Scientist: The target is a transporter from Polyporales: MKLFHRKVQPWEVVEQQSVDAVPMFTEEEQAALDIVNVYDATMSGVYVFELKKVTNLRGAVAFARKTLLQDAATKGYNIFLFEGWKVTRLRRGKQQRAEVRYWGRPAYANKPAPRRQMPPFLAMLDNRND

The starting nanobody, numbered sequentially, is: EVQLVESGGGLVQAGGSLRLSCAASGFTVSDYVIGWYRQAPGKQRVVVASIFLTGYTDYSNSVKGRFTISRDNAKNTVYLQMNSLKPEDTAVYYCAKVLNTLSGDYVDSDYYWGQGTQVTVSS

Predicted structure:
């Protein structure tokens, strides 16, 4: 509630970018992982960031993935078989924010992934003037 | 100044209900992710429920279906309705505002906590 008779200004969407569900492993890689449990639903999370003068939205998406994986770990999962994300850049006056929705299909693998996994198609964000 | 004040805790029999309140000042609750957390004796503080800017809600598996987080923007207050309470729900309950700040590709996460309210569920 504003005390000085000012209306609350809505957040303006400046830009949106999304990546739909992307398989994170080839069929051969999935076999090598020895997957023993697949959750029958998608996990998701929504993360909000105040943006400083110089920002790289890759950092926000990477943070969202890491945080969602930590949440999945508390539930007994250690990988996502499919991942996707949506970044919404918001402005209200001089305030700038990003909202990141991240989702993945959790599973438990008995063997380690062959390489460190990252959000899919993250380079899409490098070609923006964020 | 940012403040979060929890209330509504107390002693309740198993199967009972309580409603916790988190009154906020110094910021607008609908501009931030607000979460309820709990800390049982000797345990780490863990998230129970979160409400997001859009009104989307998320719950830990241990409380899903029994607890409901909600927000009243006119009162600048977040609630946790706790039903079908069990002795294992006994804890100090905290509300928190999370502020993530992105600088370059670095994220700094700050939590602003209330003082907590004790919930005790007797068998």
């Amino acid at each position: 509630m504003k005390l000085f008779h000012r209306k609350v200004q809505p957040w303006e969407v400046v830009e949106q970018q999304s990546v739909d569900a992307v398989p994170m492993f080839t069929e051969e890689e999935q076999a090598a992982l020895d997957i023993v449990n697949v959750y029958d639903a998608t996990m998701s999370g929504v993360y909000v960031f105040e943006l400083k003068k110089v920002t790289n939205l890759r950092g926000a998406v990477a943070f969202a993935r890491k945080t969602l994986l930590q949440d999945a770990a508390t539930k007994g999962y250690n990988i996502f078989l499919f991942e996707g994300w949506k970044v919404t850049r918001l402005r209200r006056g001089k305030q700038q924010r990003a909202e990141v929705r991240y989702w993945g299909r959790p599973a438990y693998a008995n063997k380690p992934a062959p390489r460190r996994q990252m959000p899919p198609f993250l380079a899409m964000l490098d070609n923006r003037n964020d | 100044e940012v403040q979060l004040v929890e209330s509504g805790g107390g002693l309740v029999q198993a199967g009972g209900s309580l409603r916790l309140s988190c009154a906020a000042s110094g910021f607008t609750v609908s501009d931030y992710v607000i979460g309820w957390y709990r800390q049982a004796p000797g345990k780490q503080r863990v998230v129970v429920a979160s409400i997001f800017l859009t009104g989307y809600t998320d719950y830990s598996n241990s409380v899903k279906g029994r607890f409901t987080i909600s927000r009243d923007n006119a009162k600048n207050t977040v609630y946790l309705q706790m039903n079908s309470l069990k002795p294992e729900d006994t804890a100090v309950y905290y509300c928190a505002k999370v502020l993530n700040t992105l600088s370059g590709d670095y994220v700094d996460s700050d939590y602003y906590w209330g003082q907590g309210t004790q919930v005790t569920v007797s068998s």

Colleague: Every structure here, and every gain, loss or tie, is computed rather than measured.

Scientist: What does Y56I do in the binder's CDR2?

Colleague: It underperforms the starting design in silico. Y56 grazes target V46, while isoleucine grazes target R101. Elsewhere, binder L99 loses its packing on target E50 and binder D105 gains a hydrogen bond to target N56, leaving no clear explanation. The starting design remains our template.

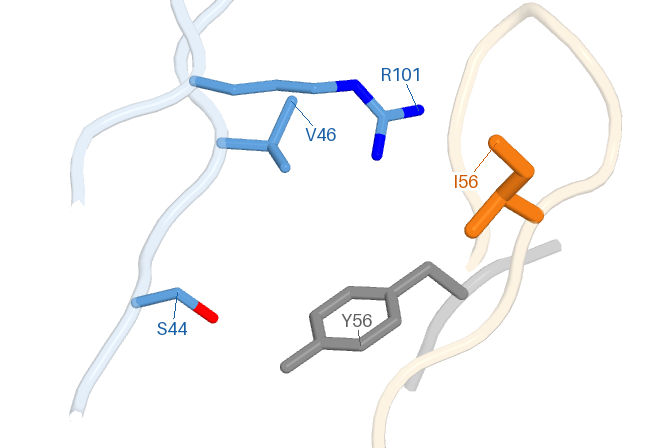
Y56I near target S44, V46 and R101, with the old side chain gray, the new one orange and target residues blue. The close-ups each come from a single predicted structure, whose polar contacts are dashed; the text follows the consensus of the predictions, so the two can differ.

Scientist: And L53D in CDR2, with L102Q and V107Y in CDR3?

Colleague: Together they are predicted to be severely damaging. In the template, L53 rests on target V48, L102 on a patch including target L51 and L57, and V107 on target F49 and F63. The variant cannot be placed reliably. Making greasy contacts more polar may be costly, but no single edit can be blamed.

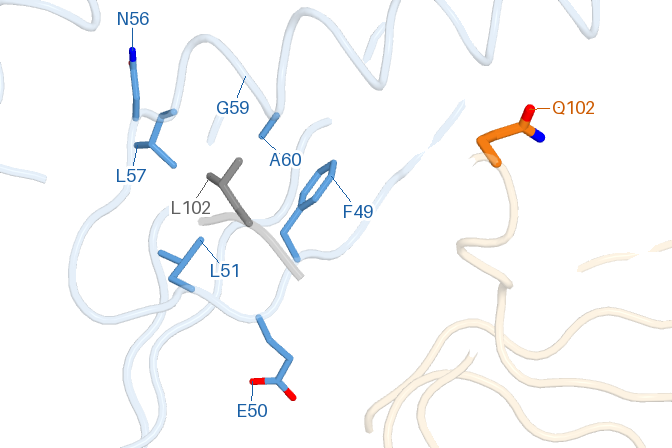
L102Q, overlaid on the template's pose, near target F49, L51 and L57.

Scientist: What about Y56S, with T101Q and D105H in CDR3?

Colleague: This design underperforms by a wide margin in silico. Y56 only brushes the target, whereas T101 lies against target K52 and D105 against target N56. With no dependable pose for the variant, the cause stays unclear.

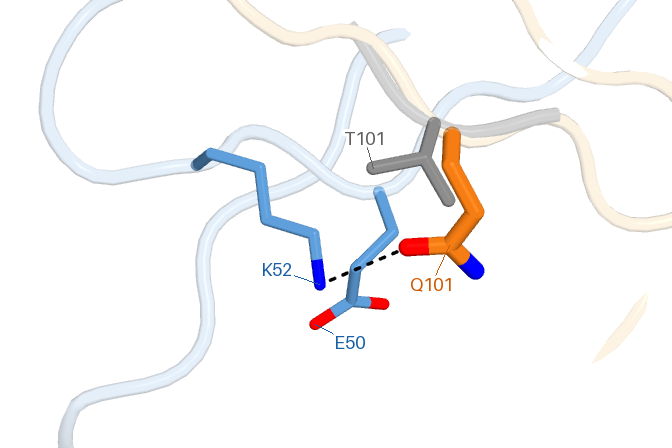
T101Q beside target E50 and K52.

Scientist: How about D31S, F52Y and D105S, one in each CDR?

Colleague: The predicted damage is large, and the binding arrangement is uncertain. Serine cannot keep D31's salt bridge to target R92, which may matter. But F52's packing on target V46 and D105's on target N56 could also suffer.

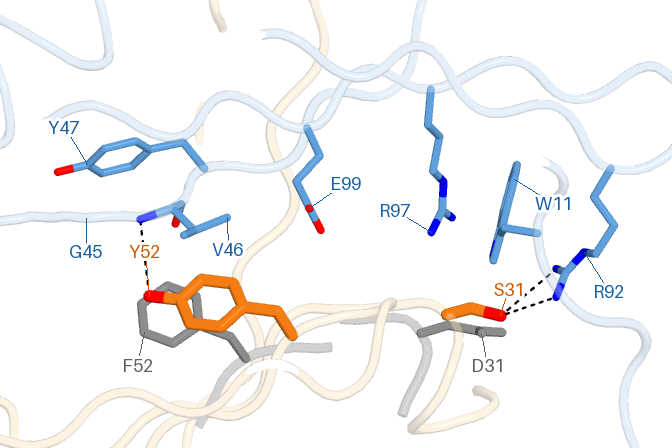
D31S and F52Y with target V46, R92, R97 and E99.

Scientist: What does G104D do in CDR3?

Colleague: It underperforms in silico. G104 makes backbone hydrogen bonds with target V54 and N56, while the aspartate variant has no trustworthy placement. Glycine may permit a backbone shape that a side chain hinders.

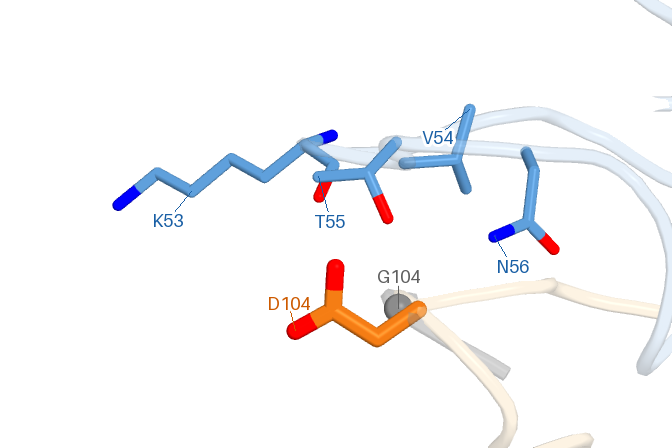
G104D near target V54, T55 and N56.

Scientist: And F52P in CDR2?

Colleague: That is predicted to be advantageous, and it becomes the template. Proline keeps phenylalanine's contact with target V46 and adds target E99. Binder T54 now also packs against E99 and hydrogen-bonds to it. The smaller, rigid ring may let the loop settle against that strand.

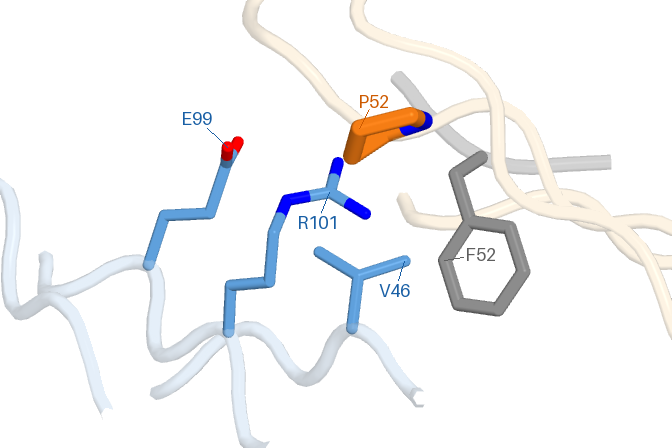
F52P with target V46, E99 and R101.

Scientist: How does V33Y in CDR1 fare?

Colleague: In silico, it underperforms the template. Valine touches target V48, and tyrosine reaches target V46 too. Binder L53 gains contacts, but binder N100 loses a backbone hydrogen bond with target V48, so the bulk may disturb CDR3's pairing with that strand.

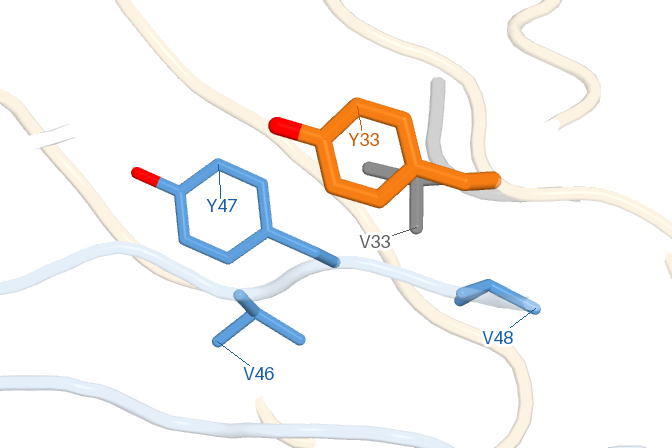
V33Y beside target V46, Y47 and V48.

Scientist: What about S109V in CDR3?

Colleague: It is predicted to be tolerated, with no clear gain, so the template stays. Valine packs against target F63, which serine only skims, but binder N100 loses its own F63 contact. The changes may cancel, despite new contacts from binder T57 and D58.

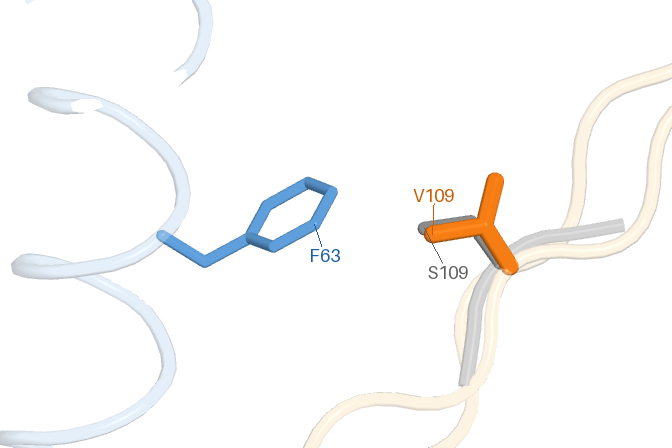
S109V next to target F63.

Scientist: And V107W in the same loop?

Colleague: It outperforms the template in silico and is carried forward. Valine covers target F49 and F63. Tryptophan keeps both and extends to target E50, L51, N56, G59 and A60. Its broad ring spans strand and helix, apparently outweighing contacts lost by binder T101 and L102.

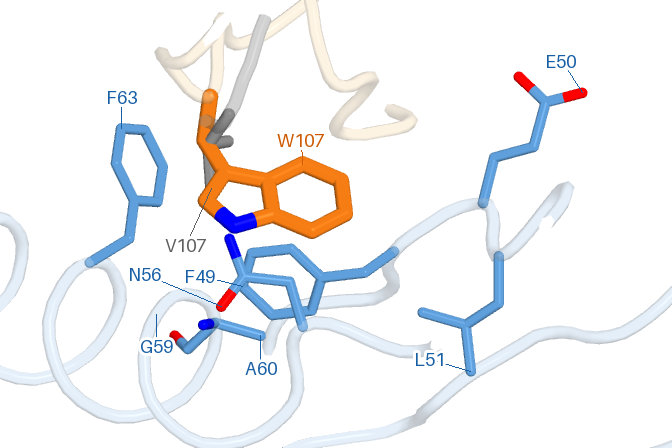
V107W among target F49, L51, N56, G59, A60 and F63.

Scientist: What does Y56I do on this template?

Colleague: Here the prediction is neutral, and the edit is not kept. Y56 now packs against target R101 and hydrogen-bonds to it through the backbone. Isoleucine keeps only the bond, suggesting that the ring's packing adds little.

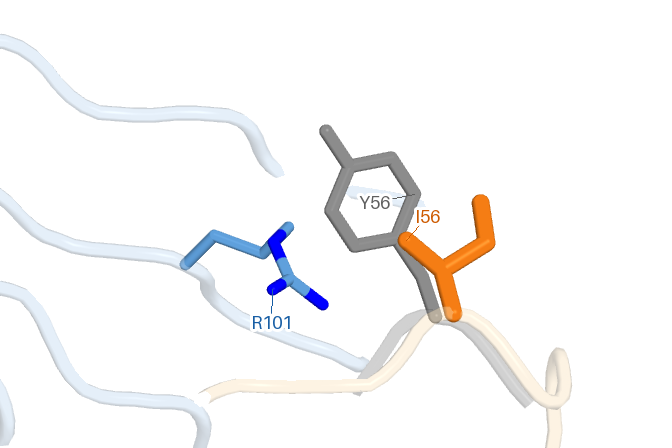
Y56I beside target R101.

Scientist: And T57Y, next door in CDR2?

Colleague: The edit is predicted to be damaging. Threonine lightly touches target R101, while tyrosine finds no lasting partner. Although contacts appear elsewhere, binder P52 and T54 stop packing on target E99, and binder D31 loses its hydrogen bond to target W11. The cost seems indirect.

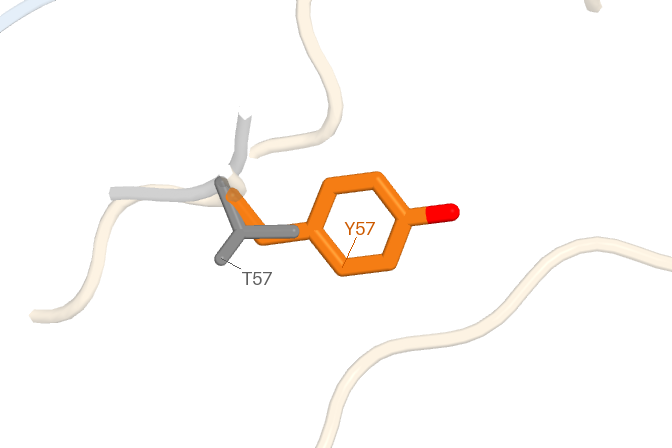
T57Y, with no target residue close enough to draw.

Scientist: What happens with L53R in CDR2?

Colleague: It underperforms heavily in silico. Leucine sits against target W11, V48 and L90, and the arginine variant yields no reliable pose. A positive charge probably suits neither that hydrophobic patch nor nearby target R92 and R97.

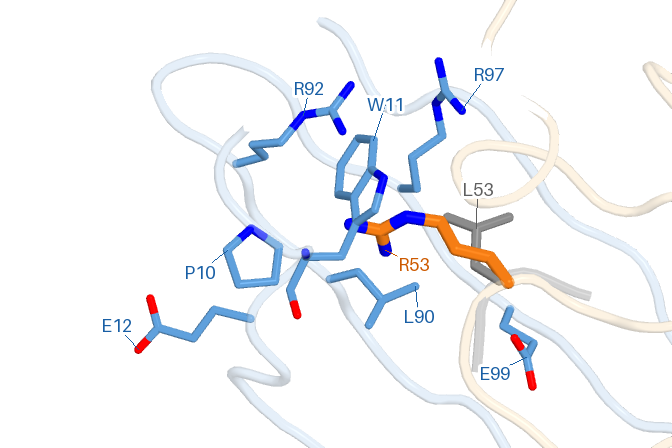
L53R, overlaid on the template's pose, near target W11, L90, R92 and R97.

Scientist: How about Y56I with S103N and D108V in CDR3?

Colleague: The combination is predicted to be advantageous, and all three edits enter the template. I56 keeps the backbone bond to target R101 without tyrosine's packing, position 103 still has no steady contact, and position 108 still just brushes target F63. These contacts don't explain the gain, and no edit can take the credit alone.

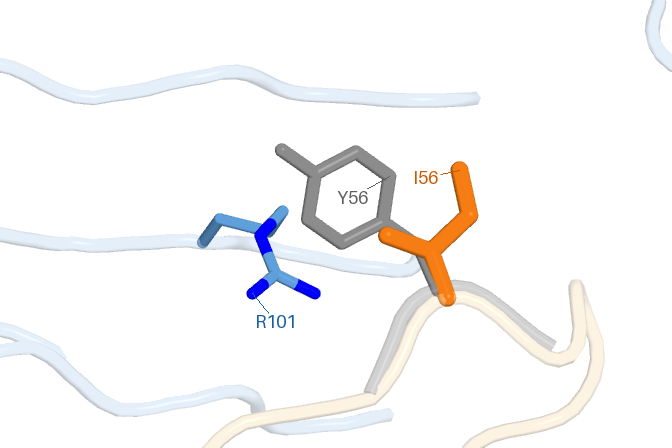
Y56I next to target R101.

Scientist: What does W107P do in CDR3?

Colleague: Severe damage is predicted. Proline retains target F49 and F63 but gives up the rest of tryptophan's footprint. Binder T57 also loses its backbone bond to target R101, and binder D58 its packing on target V46.

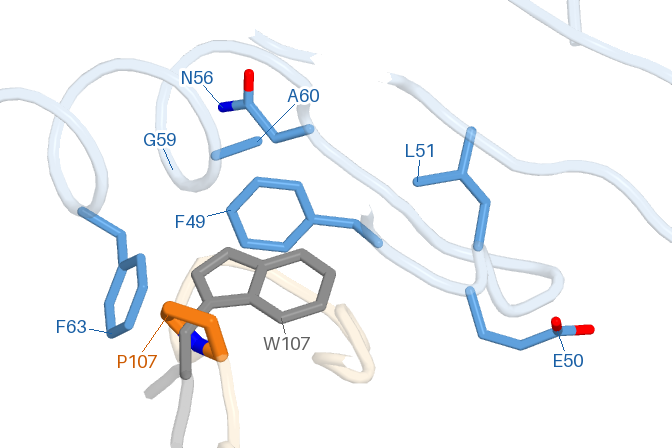
W107P with target F49, L51, N56 and F63.

Scientist: And W107V?

Colleague: Restoring valine underperforms in silico, though less sharply than proline. It too reaches only target F49 and F63, and the contacts regained by binder T101 and L102 don't compensate. Lost coverage probably hurts both variants, with proline perhaps adding backbone strain.

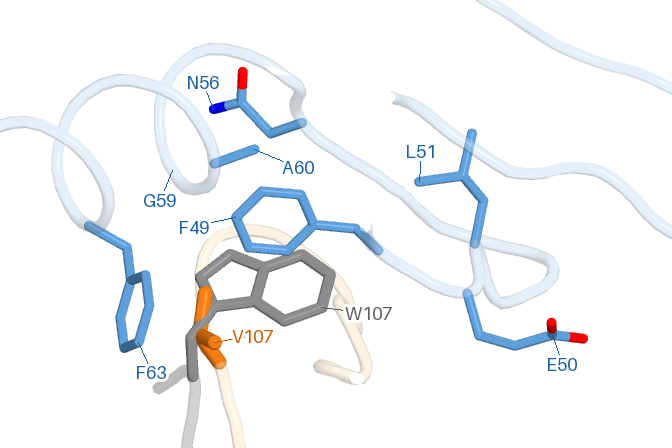
W107V with target F49, G59, A60 and F63.

Scientist: What about P52Y in CDR2?

Colleague: In silico, it greatly underperforms the template. Tyrosine keeps target V46 but loses target E99, and binder T54's packing and hydrogen bonds with E99 disappear. This reverses the contacts gained with F52P, suggesting that an aromatic ring here holds the loop away from E99.

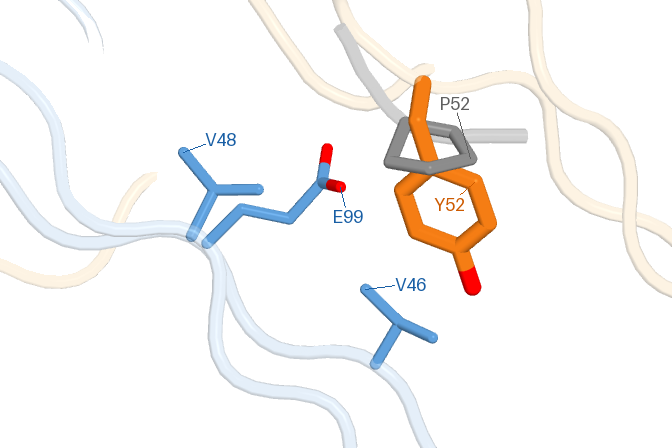
P52Y near target V46, V48 and E99.

Scientist: Which design comes out best overall?

Colleague: The one carrying F52P, Y56I, S103N, V107W and D108V, which far outperforms the start in silico and has a confidently predicted interface: EVQLVESGGGLVQAGGSLRLSCAASGFTVSDYVIGWYRQAPGKQRVVVASIPLTGITDYSNSVKGRFTISRDNAKNTVYLQMNSLKPEDTAVYYCAKVLNTLNGDYWVSDYYWGQGTQVTVSS

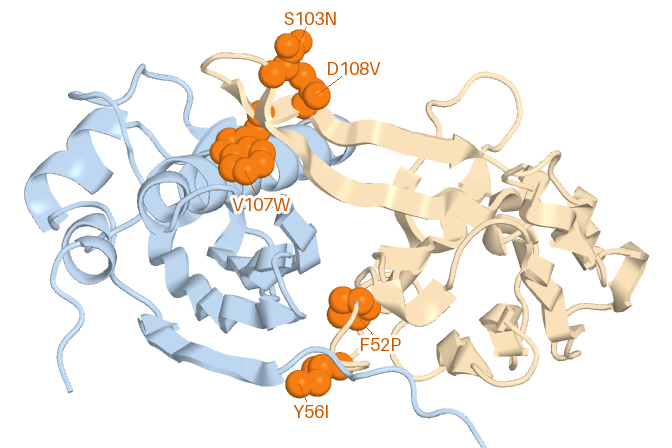
The final complex, with the target pale blue, the binder pale orange and side chains that differ from the start as orange spheres.

Scientist: So what does this target want from a binder?

Colleague: The predictions favor tryptophan at binder position 107, spanning target F49 and the helix bearing F63. In CDR2, they favor compact proline at 52, with T54 hydrogen-bonding to target E99, and hydrophobic leucine at 53 against target W11, V48 and L90. The modelled interface also uses salt bridges from binder D31 to target R92 and binder D58 to target R101, plus backbone pairing of binder N100 with target V48 and E50.

On the binder, the predictions argue against charge at 53, aromatic rings at 52, tyrosine at 33 or 57, aspartate in place of G104, and shrinking W107 to valine or proline.